Target, a DUF3574 domain-containing protein from Pseudomonadota: MNYNPQMARVILYFGLDRINKPQVTEEEWHKFLTEEITPNFPIGLTVTHGRGQYKAASGTLYDEDTKVLEIIYEHNSETDALIEDIRSSFKRQYDQESVLRVDSMAVASW

Starting design, a 69-residue minibinder: SLKLYRVEPDKLDVEPEGDGKRVVADMSLYDEDGEELESNRVEFTSDSDVEWDIRFEAGDVFIEWLKEQ

Backbone model:
């Protein structure tokens, strides 16, 4: 039985609502995805659109459109930093309080 | 098509050992339908202080065991 090396799997949740502004547009999201995310993760990523309900650390309740990004990647300090840079960049550019990150491990097969 | 088999540390025990840590983990491999395909208890030493890194190391040890079966 041949197994591929295991990969890190991360799911990121990008809420689209902004305080006192229109929500993040599809054009803004597509630009962020293609310019800041896709170039760094050639193995695989998947984006879906959903509706998120959650309570932020500040106590603020969110009920908003959400982009859900799944990335399969090699785990190391460099790739971890890339994930954190994405989270920080989105929060700063689009006035977001948080980008939820959920980590797991998987073996991928093509 | 892409298929993902989940690698899970169902239980992770970490104890000091010298300048590092002794790790015992109960590892499972699940198919995309959630069916358990394989499981094994692995034991190894780690120098990491980061739980996520230790969990990943446990997965690496487990996958190497699977290759030997």
């Amino acid at each position: 039985m041949n197994y591929n090396p295991q990969m890190a799997r991360v799911i990121l949740y990008f809420g689209l609502d902004r305080i006192n502004k229109p929500q993040v547009t599809e054009e803004e999201w597509h630009k962020f995805l293609t310019e800041e995310i896709t170039p760094n993760f050639p193995i695989g990523l998947t984006v879906t659109h959903g509706r998120g309900q959650y309570k932020a650390a500040s106590g603020t309740l969110y009920d908003e459109d959400t982009k859900v990004l799944e990335i399969i990647y090699e785990h190391n300090s460099e790739t971890d930093a890339l994930i954190e840079d994405i989270r920080s960049s989105f929060k700063r550019q689009y006035d977001q309080e948080s980008v939820l990150r959920v980590d797991s491990m998987a073996v991928a097969s093509w | 098509s892409l298929k993902l088999y989940r690698v899970e540390p169902d239980k992770l025990d970490v104890e000091p050992e010298g300048d590092g840590k002794r790790v015992v983990a109960d590892m499972s491999l699940y198919d995309e339908d959630g069916e358990e395909l394989e499981s094994n208890r692995v034991e190894f030493t780690s120098d990491s202080d980061v739980e996520w890194d230790i969990r990943f190391e446990a997965g690496d040890v487990f996958i190497e065991w699977l290759k030997e079966q």

The site centred on the target strand running through Met105, Ala106, Val107 and Ser109. The binder's first strand paired with it through backbone hydrogen bonds, while the binder's helix lay against target Gln6, Met7, Ala8 and His75. All structures and outcomes here came from computation, with nothing measured in the lab. Each step made one swap in the template, meaning the best design so far.

## Step 1: position 56

Tyrosine went in place of the binder's Phe56, a helix residue that packed against target Gln6, Met7, Ala8, His75 and Met105 and hydrogen-bonded to Gln6 through its backbone. The variant was predicted to bind better and became the template. Tyrosine kept those contacts and added a hydrogen bond to the Gln6 backbone, the likely source of the gain.

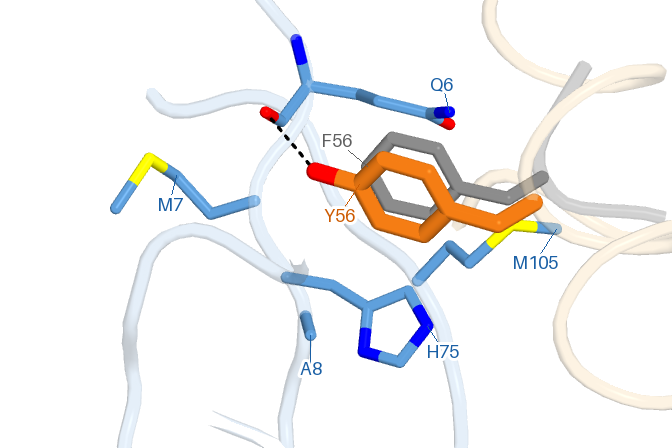
Tyrosine (orange) in place of Phe56 (gray), with target Gln6, Met7, Ala8, His75 and Met105 in blue. Dashes in these pictures mark polar contacts in a single prediction; the text counts only contacts that most of the models share.

## Step 2: position 60

Asparagine was put in place of the helix residue Asp60, which hydrogen-bonded to target Gln6. Predicted binding stayed about the same, and the template was kept. The amide made the bond too, suggesting that it needed no charge.

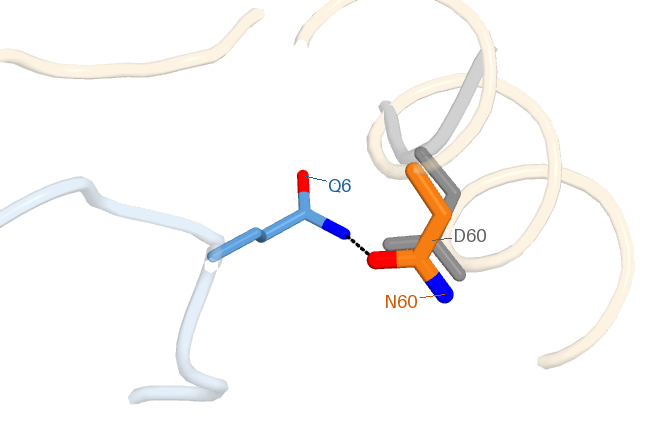
Asparagine in place of Asp60, beside target Gln6.

## Step 3: position 63

This step tried glutamine in place of Ile63, which rested on target Val107 from the helix. The swap was expected to hurt badly and was dropped. No reliable complex emerged, perhaps because a polar amide made a poor partner for the hydrophobic valine.

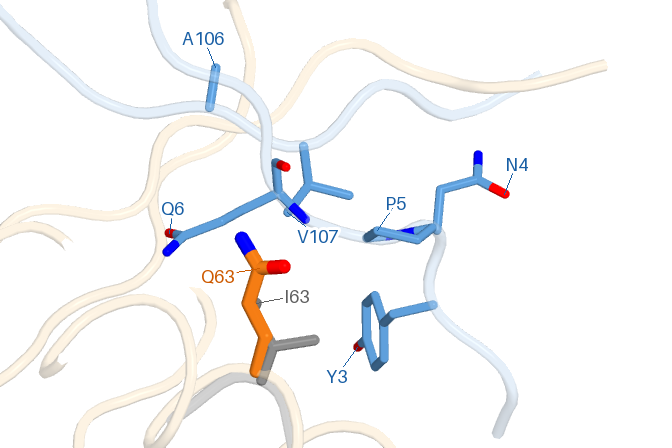
Glutamine in place of Ile63, overlaid on the template's pose near target Gln6, Ala106 and Val107.

## Step 4: position 2

Methionine went in place of Leu2, a loop residue lying against target Trp110. Little change in binding was predicted, so leucine stayed. Methionine reached Ile72 and Ala108 as well as Trp110, but the wider contact brought no evident benefit.

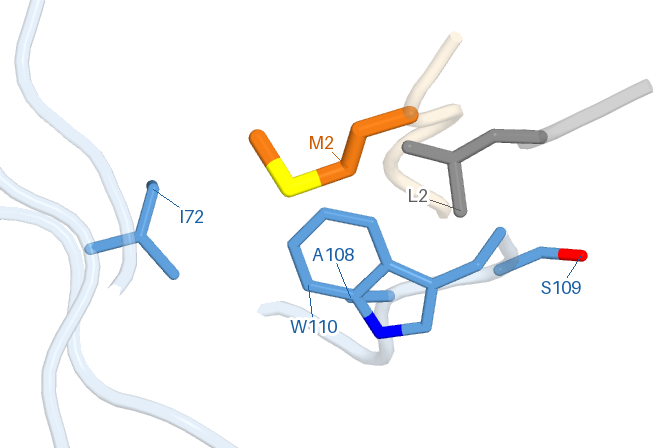
Methionine in place of Leu2, with the old binder overlaid on the new pose near target Ile72, Ala108 and Trp110.

## Step 5: position 29

On the binder's second strand, aspartate was put in place of Leu29, which packed against target Tyr3. This design was predicted to bind far worse and was set aside. Its placement on the target was uncertain. A short, charged side chain probably could not cover the aromatic ring as leucine had.

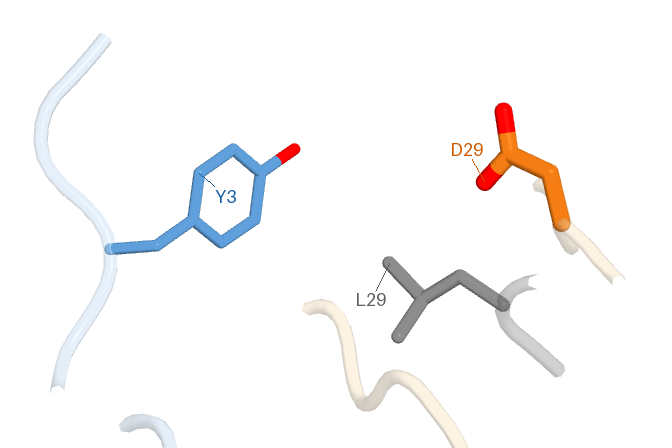
Aspartate in place of Leu29, overlaid on the template's pose beside target Tyr3.

## Step 6: position 67

The swap was phenylalanine in place of Lys67, near the end of the helix, where lysine only grazed target Met1 and Tyr3. It was expected to make little difference and was not kept. The ring settled against Tyr3 and Asn4, but covering this terminal loop further apparently added little.

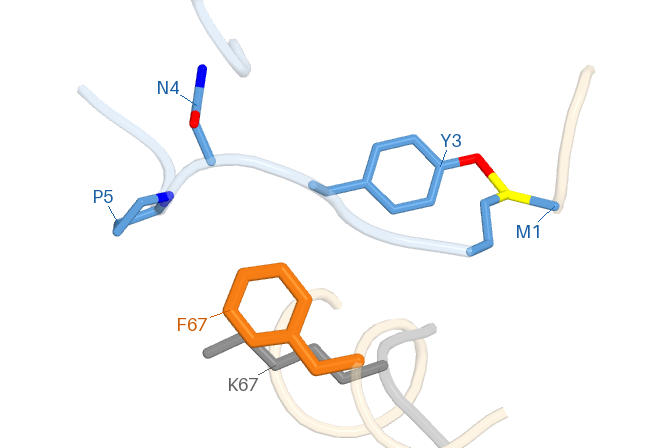
Phenylalanine in place of Lys67, near target Met1, Tyr3, Asn4 and Pro5.

## Step 7: position 56

Methionine went in place of Tyr56, which hydrogen-bonded to target Gln6 and also touched Met7, Ala8, His75 and Met105. Much weaker binding was predicted, and tyrosine stayed. The modelled complex was unreliable. A flexible chain likely could not fill the space that suited the flat rings of phenylalanine and tyrosine.

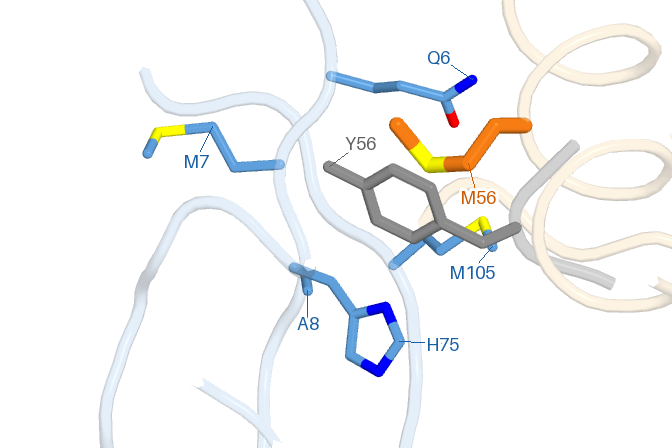
Methionine in place of Tyr56, among target Gln6, Met7, Ala8, His75 and Met105.

## Step 8: position 6

In the pairing strand, tryptophan was put in place of Arg6, which brushed target Met105 and Ala106. The variant was predicted to bind about as well, leaving the template unchanged. The indole lay against target Arg9, Ser104 and Ala106, so extra packing here did not seem to be enough.

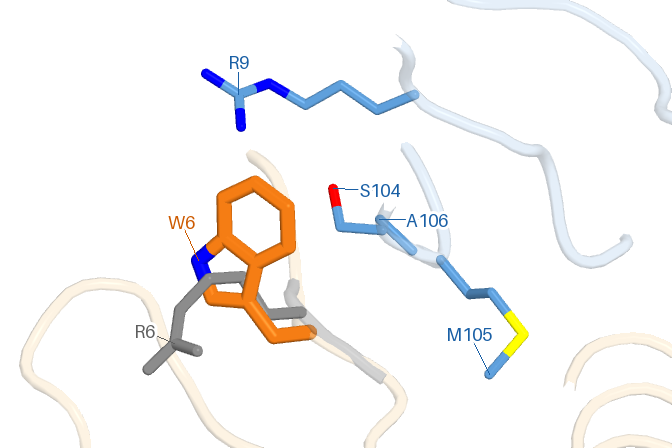
Tryptophan in place of Arg6, near target Arg9, Ser104, Met105 and Ala106.

## Step 9: position 7

Phenylalanine went in place of Val7, which formed a backbone hydrogen bond with target Met105 and packed against Met105 and Ala106. The swap was expected to hurt severely and was discarded. No dependable binding arrangement was found, possibly because the ring was too bulky to let the strands pair.

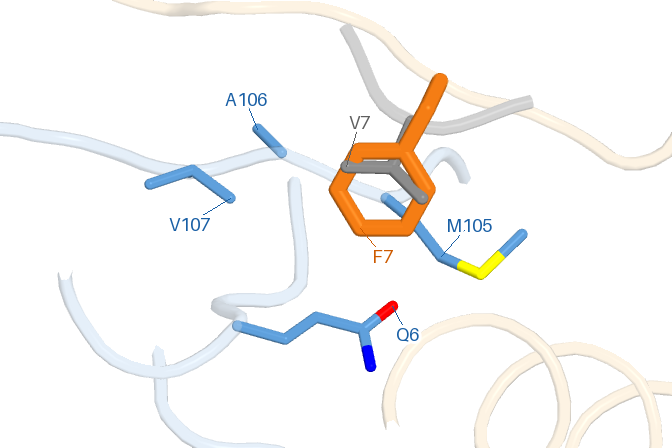
Phenylalanine in place of Val7, near target Gln6, Met105, Ala106 and Val107.

## Step 10: position 1

At the binder's N-terminus, aspartate was put in place of Ser1, which made only glancing contact with target Ser109 and Trp110. This variant was predicted to bind worse, so serine remained. Aspartate touched the same residues just as lightly, leaving the loss unexplained by contacts.

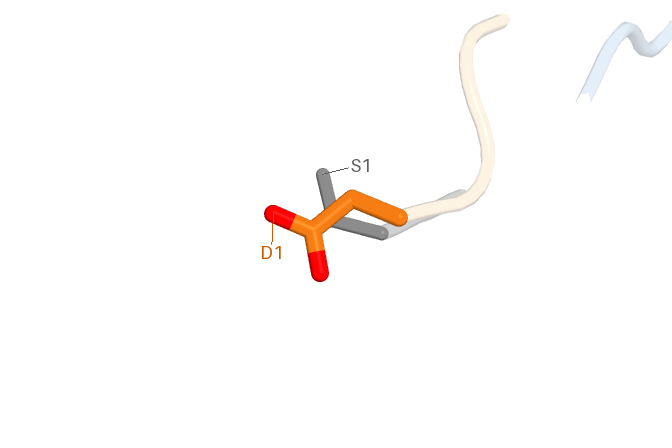
Aspartate in place of Ser1, with no target residue close enough to draw.

## Step 11: position 50

This step tried threonine in place of Val50, a loop residue with no lasting contact with the target. The swap was expected to help and was carried into the template. Threonine made no consistent contact either, so any benefit was presumably indirect, perhaps through the loop leading into the helix.

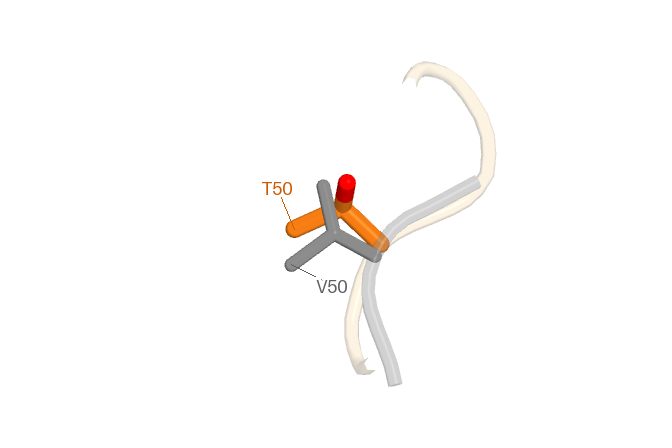
Threonine in place of Val50, with no target residue close enough to draw.

## Step 12: position 6

Proline went in place of Arg6, the strand residue that skimmed target Met105 and Ala106. The design was predicted to bind better and became the template. The contacts stayed marginal and did not explain the gain. Proline's ring may have steadied the backbone between the pairing residues Tyr5 and Val7, which neither arginine nor tryptophan could do in the same way.

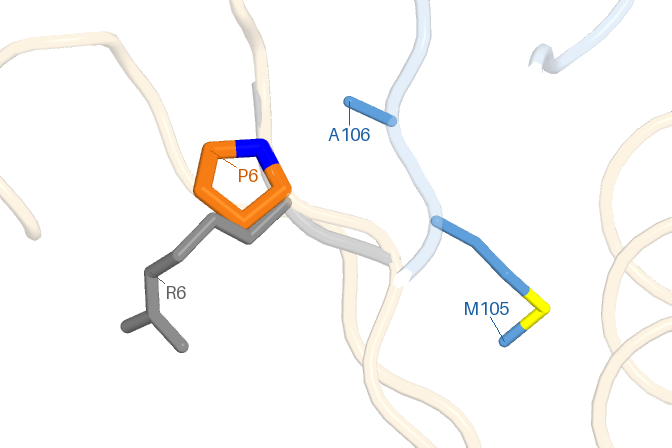
Proline in place of Arg6, beside target Met105 and Ala106.

## Step 13: position 60

Asparagine in place of Asp60, the helix's hydrogen-bond partner for target Gln6, was tried on the updated template. Binding was expected to be essentially unchanged, and aspartate stayed. The Gln6 bond persisted, and binder Tyr56 gained one to the backbone of target His75, with no clear payoff.

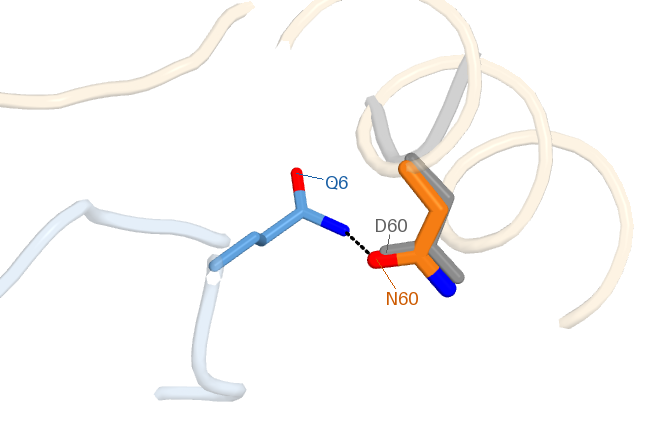
Asparagine in place of Asp60, next to target Gln6.

## Step 14: position 56

Aspartate was put in place of Tyr56, which sat among target Gln6, Met7, Ala8, His75 and Met105. The variant was predicted to bind far worse and was dropped. It could not be placed on the target with confidence. As with methionine, losing the ring probably left a gap, here with a charge in it.

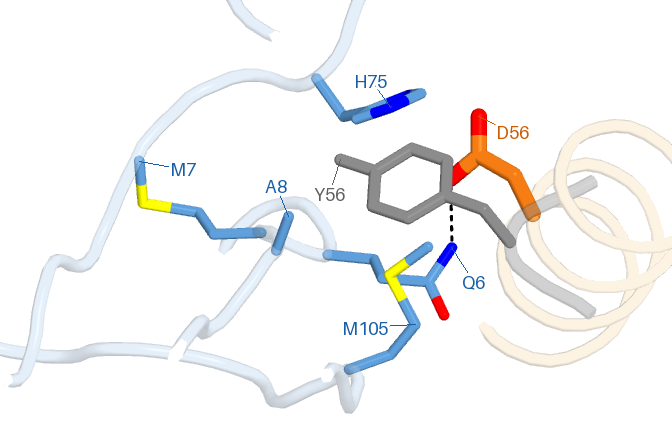
Aspartate in place of Tyr56, among target Gln6, Met7, Ala8, His75 and Met105.

## Step 15: position 9

Valine went in place of Pro9, which packed against target Met105 from the first strand. A large loss of binding was predicted, and proline was retained. The variant had no trustworthy pose. Since valine is also small and nonpolar, proline's particular shape or backbone restraint may have been what mattered.

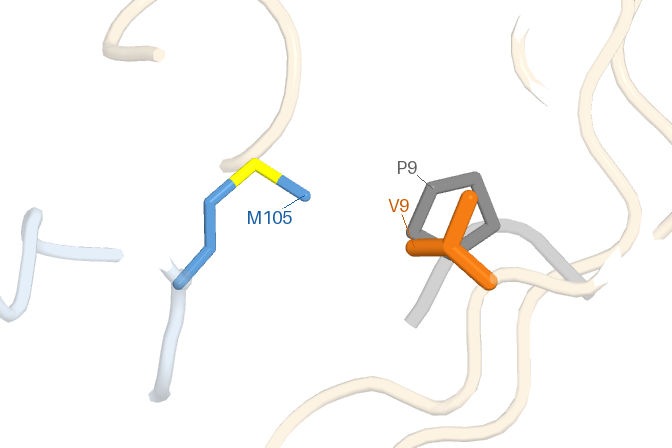
Valine in place of Pro9, overlaid on the template's pose beside target Met105.

## Step 16: position 53

The swap was asparagine in place of Asp53, a helix residue hydrogen-bonded to target His75. It was expected to hurt greatly and was not adopted. No convincing complex formed in the model. In contrast to position 60, the carboxylate itself seemed to matter, perhaps as a stronger hydrogen-bond acceptor for histidine.

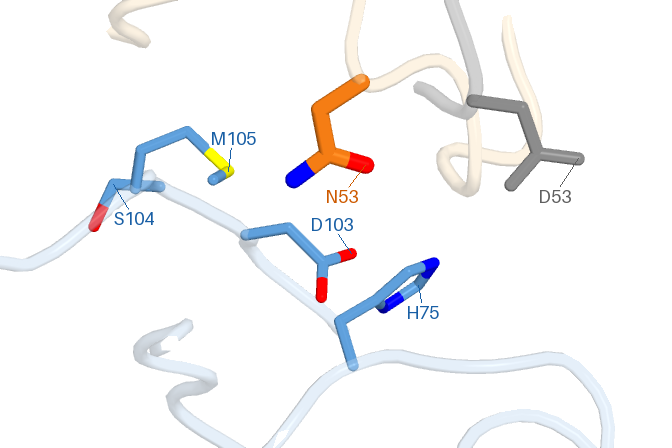
Asparagine in place of Asp53, near target His75, Asp103, Ser104 and Met105.

## The resulting design

The best design overall came from step 12 and carried tyrosine in place of Phe56, threonine in place of Val50 and proline in place of Arg6. It was predicted to bind far better than the starting design, with a confidently modelled interface.

Final sequence: SLKLYPVEPDKLDVEPEGDGKRVVADMSLYDEDGEELESNRVEFTSDSDTEWDIRYEAGDVFIEWLKEQ

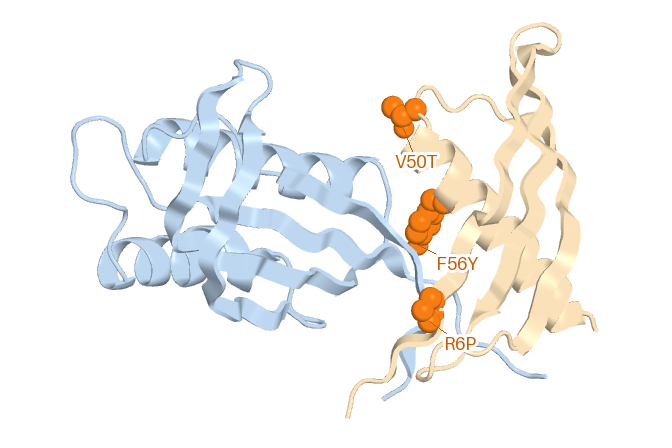
The final complex, with the target in pale blue, the binder in pale orange and the changed side chains as orange spheres.

## What the target wants

The predictions favored a binder that paired Lys3, Tyr5 and Val7 with the backbone of target Ser109, Val107 and Met105. Along that strand, they favored compact valine at position 7 and proline at 6 and 9. Binder Leu4 covered target Ile72, Ala106 and Ala108, and Trp52 covered His75 and Met105, though neither was varied.

On the helix, they favored an aromatic ring at 56, preferably tyrosine for its extra bond to target Gln6, and aspartate at 53 facing His75. Position 60 accepted aspartate or asparagine. Hydrophobic side chains were preferred at 63 and 29, against target Val107 and Tyr3, and threonine beat valine at 50, away from the interface.

The swaps predicted to be worth avoiding were polar residues at 29 or 63, bulk at 7, aspartate at 1, and loss of the ring at 56, the proline at 9 or the charge at 53. Extra packing at positions 2, 6 and 67 brought no predicted gain.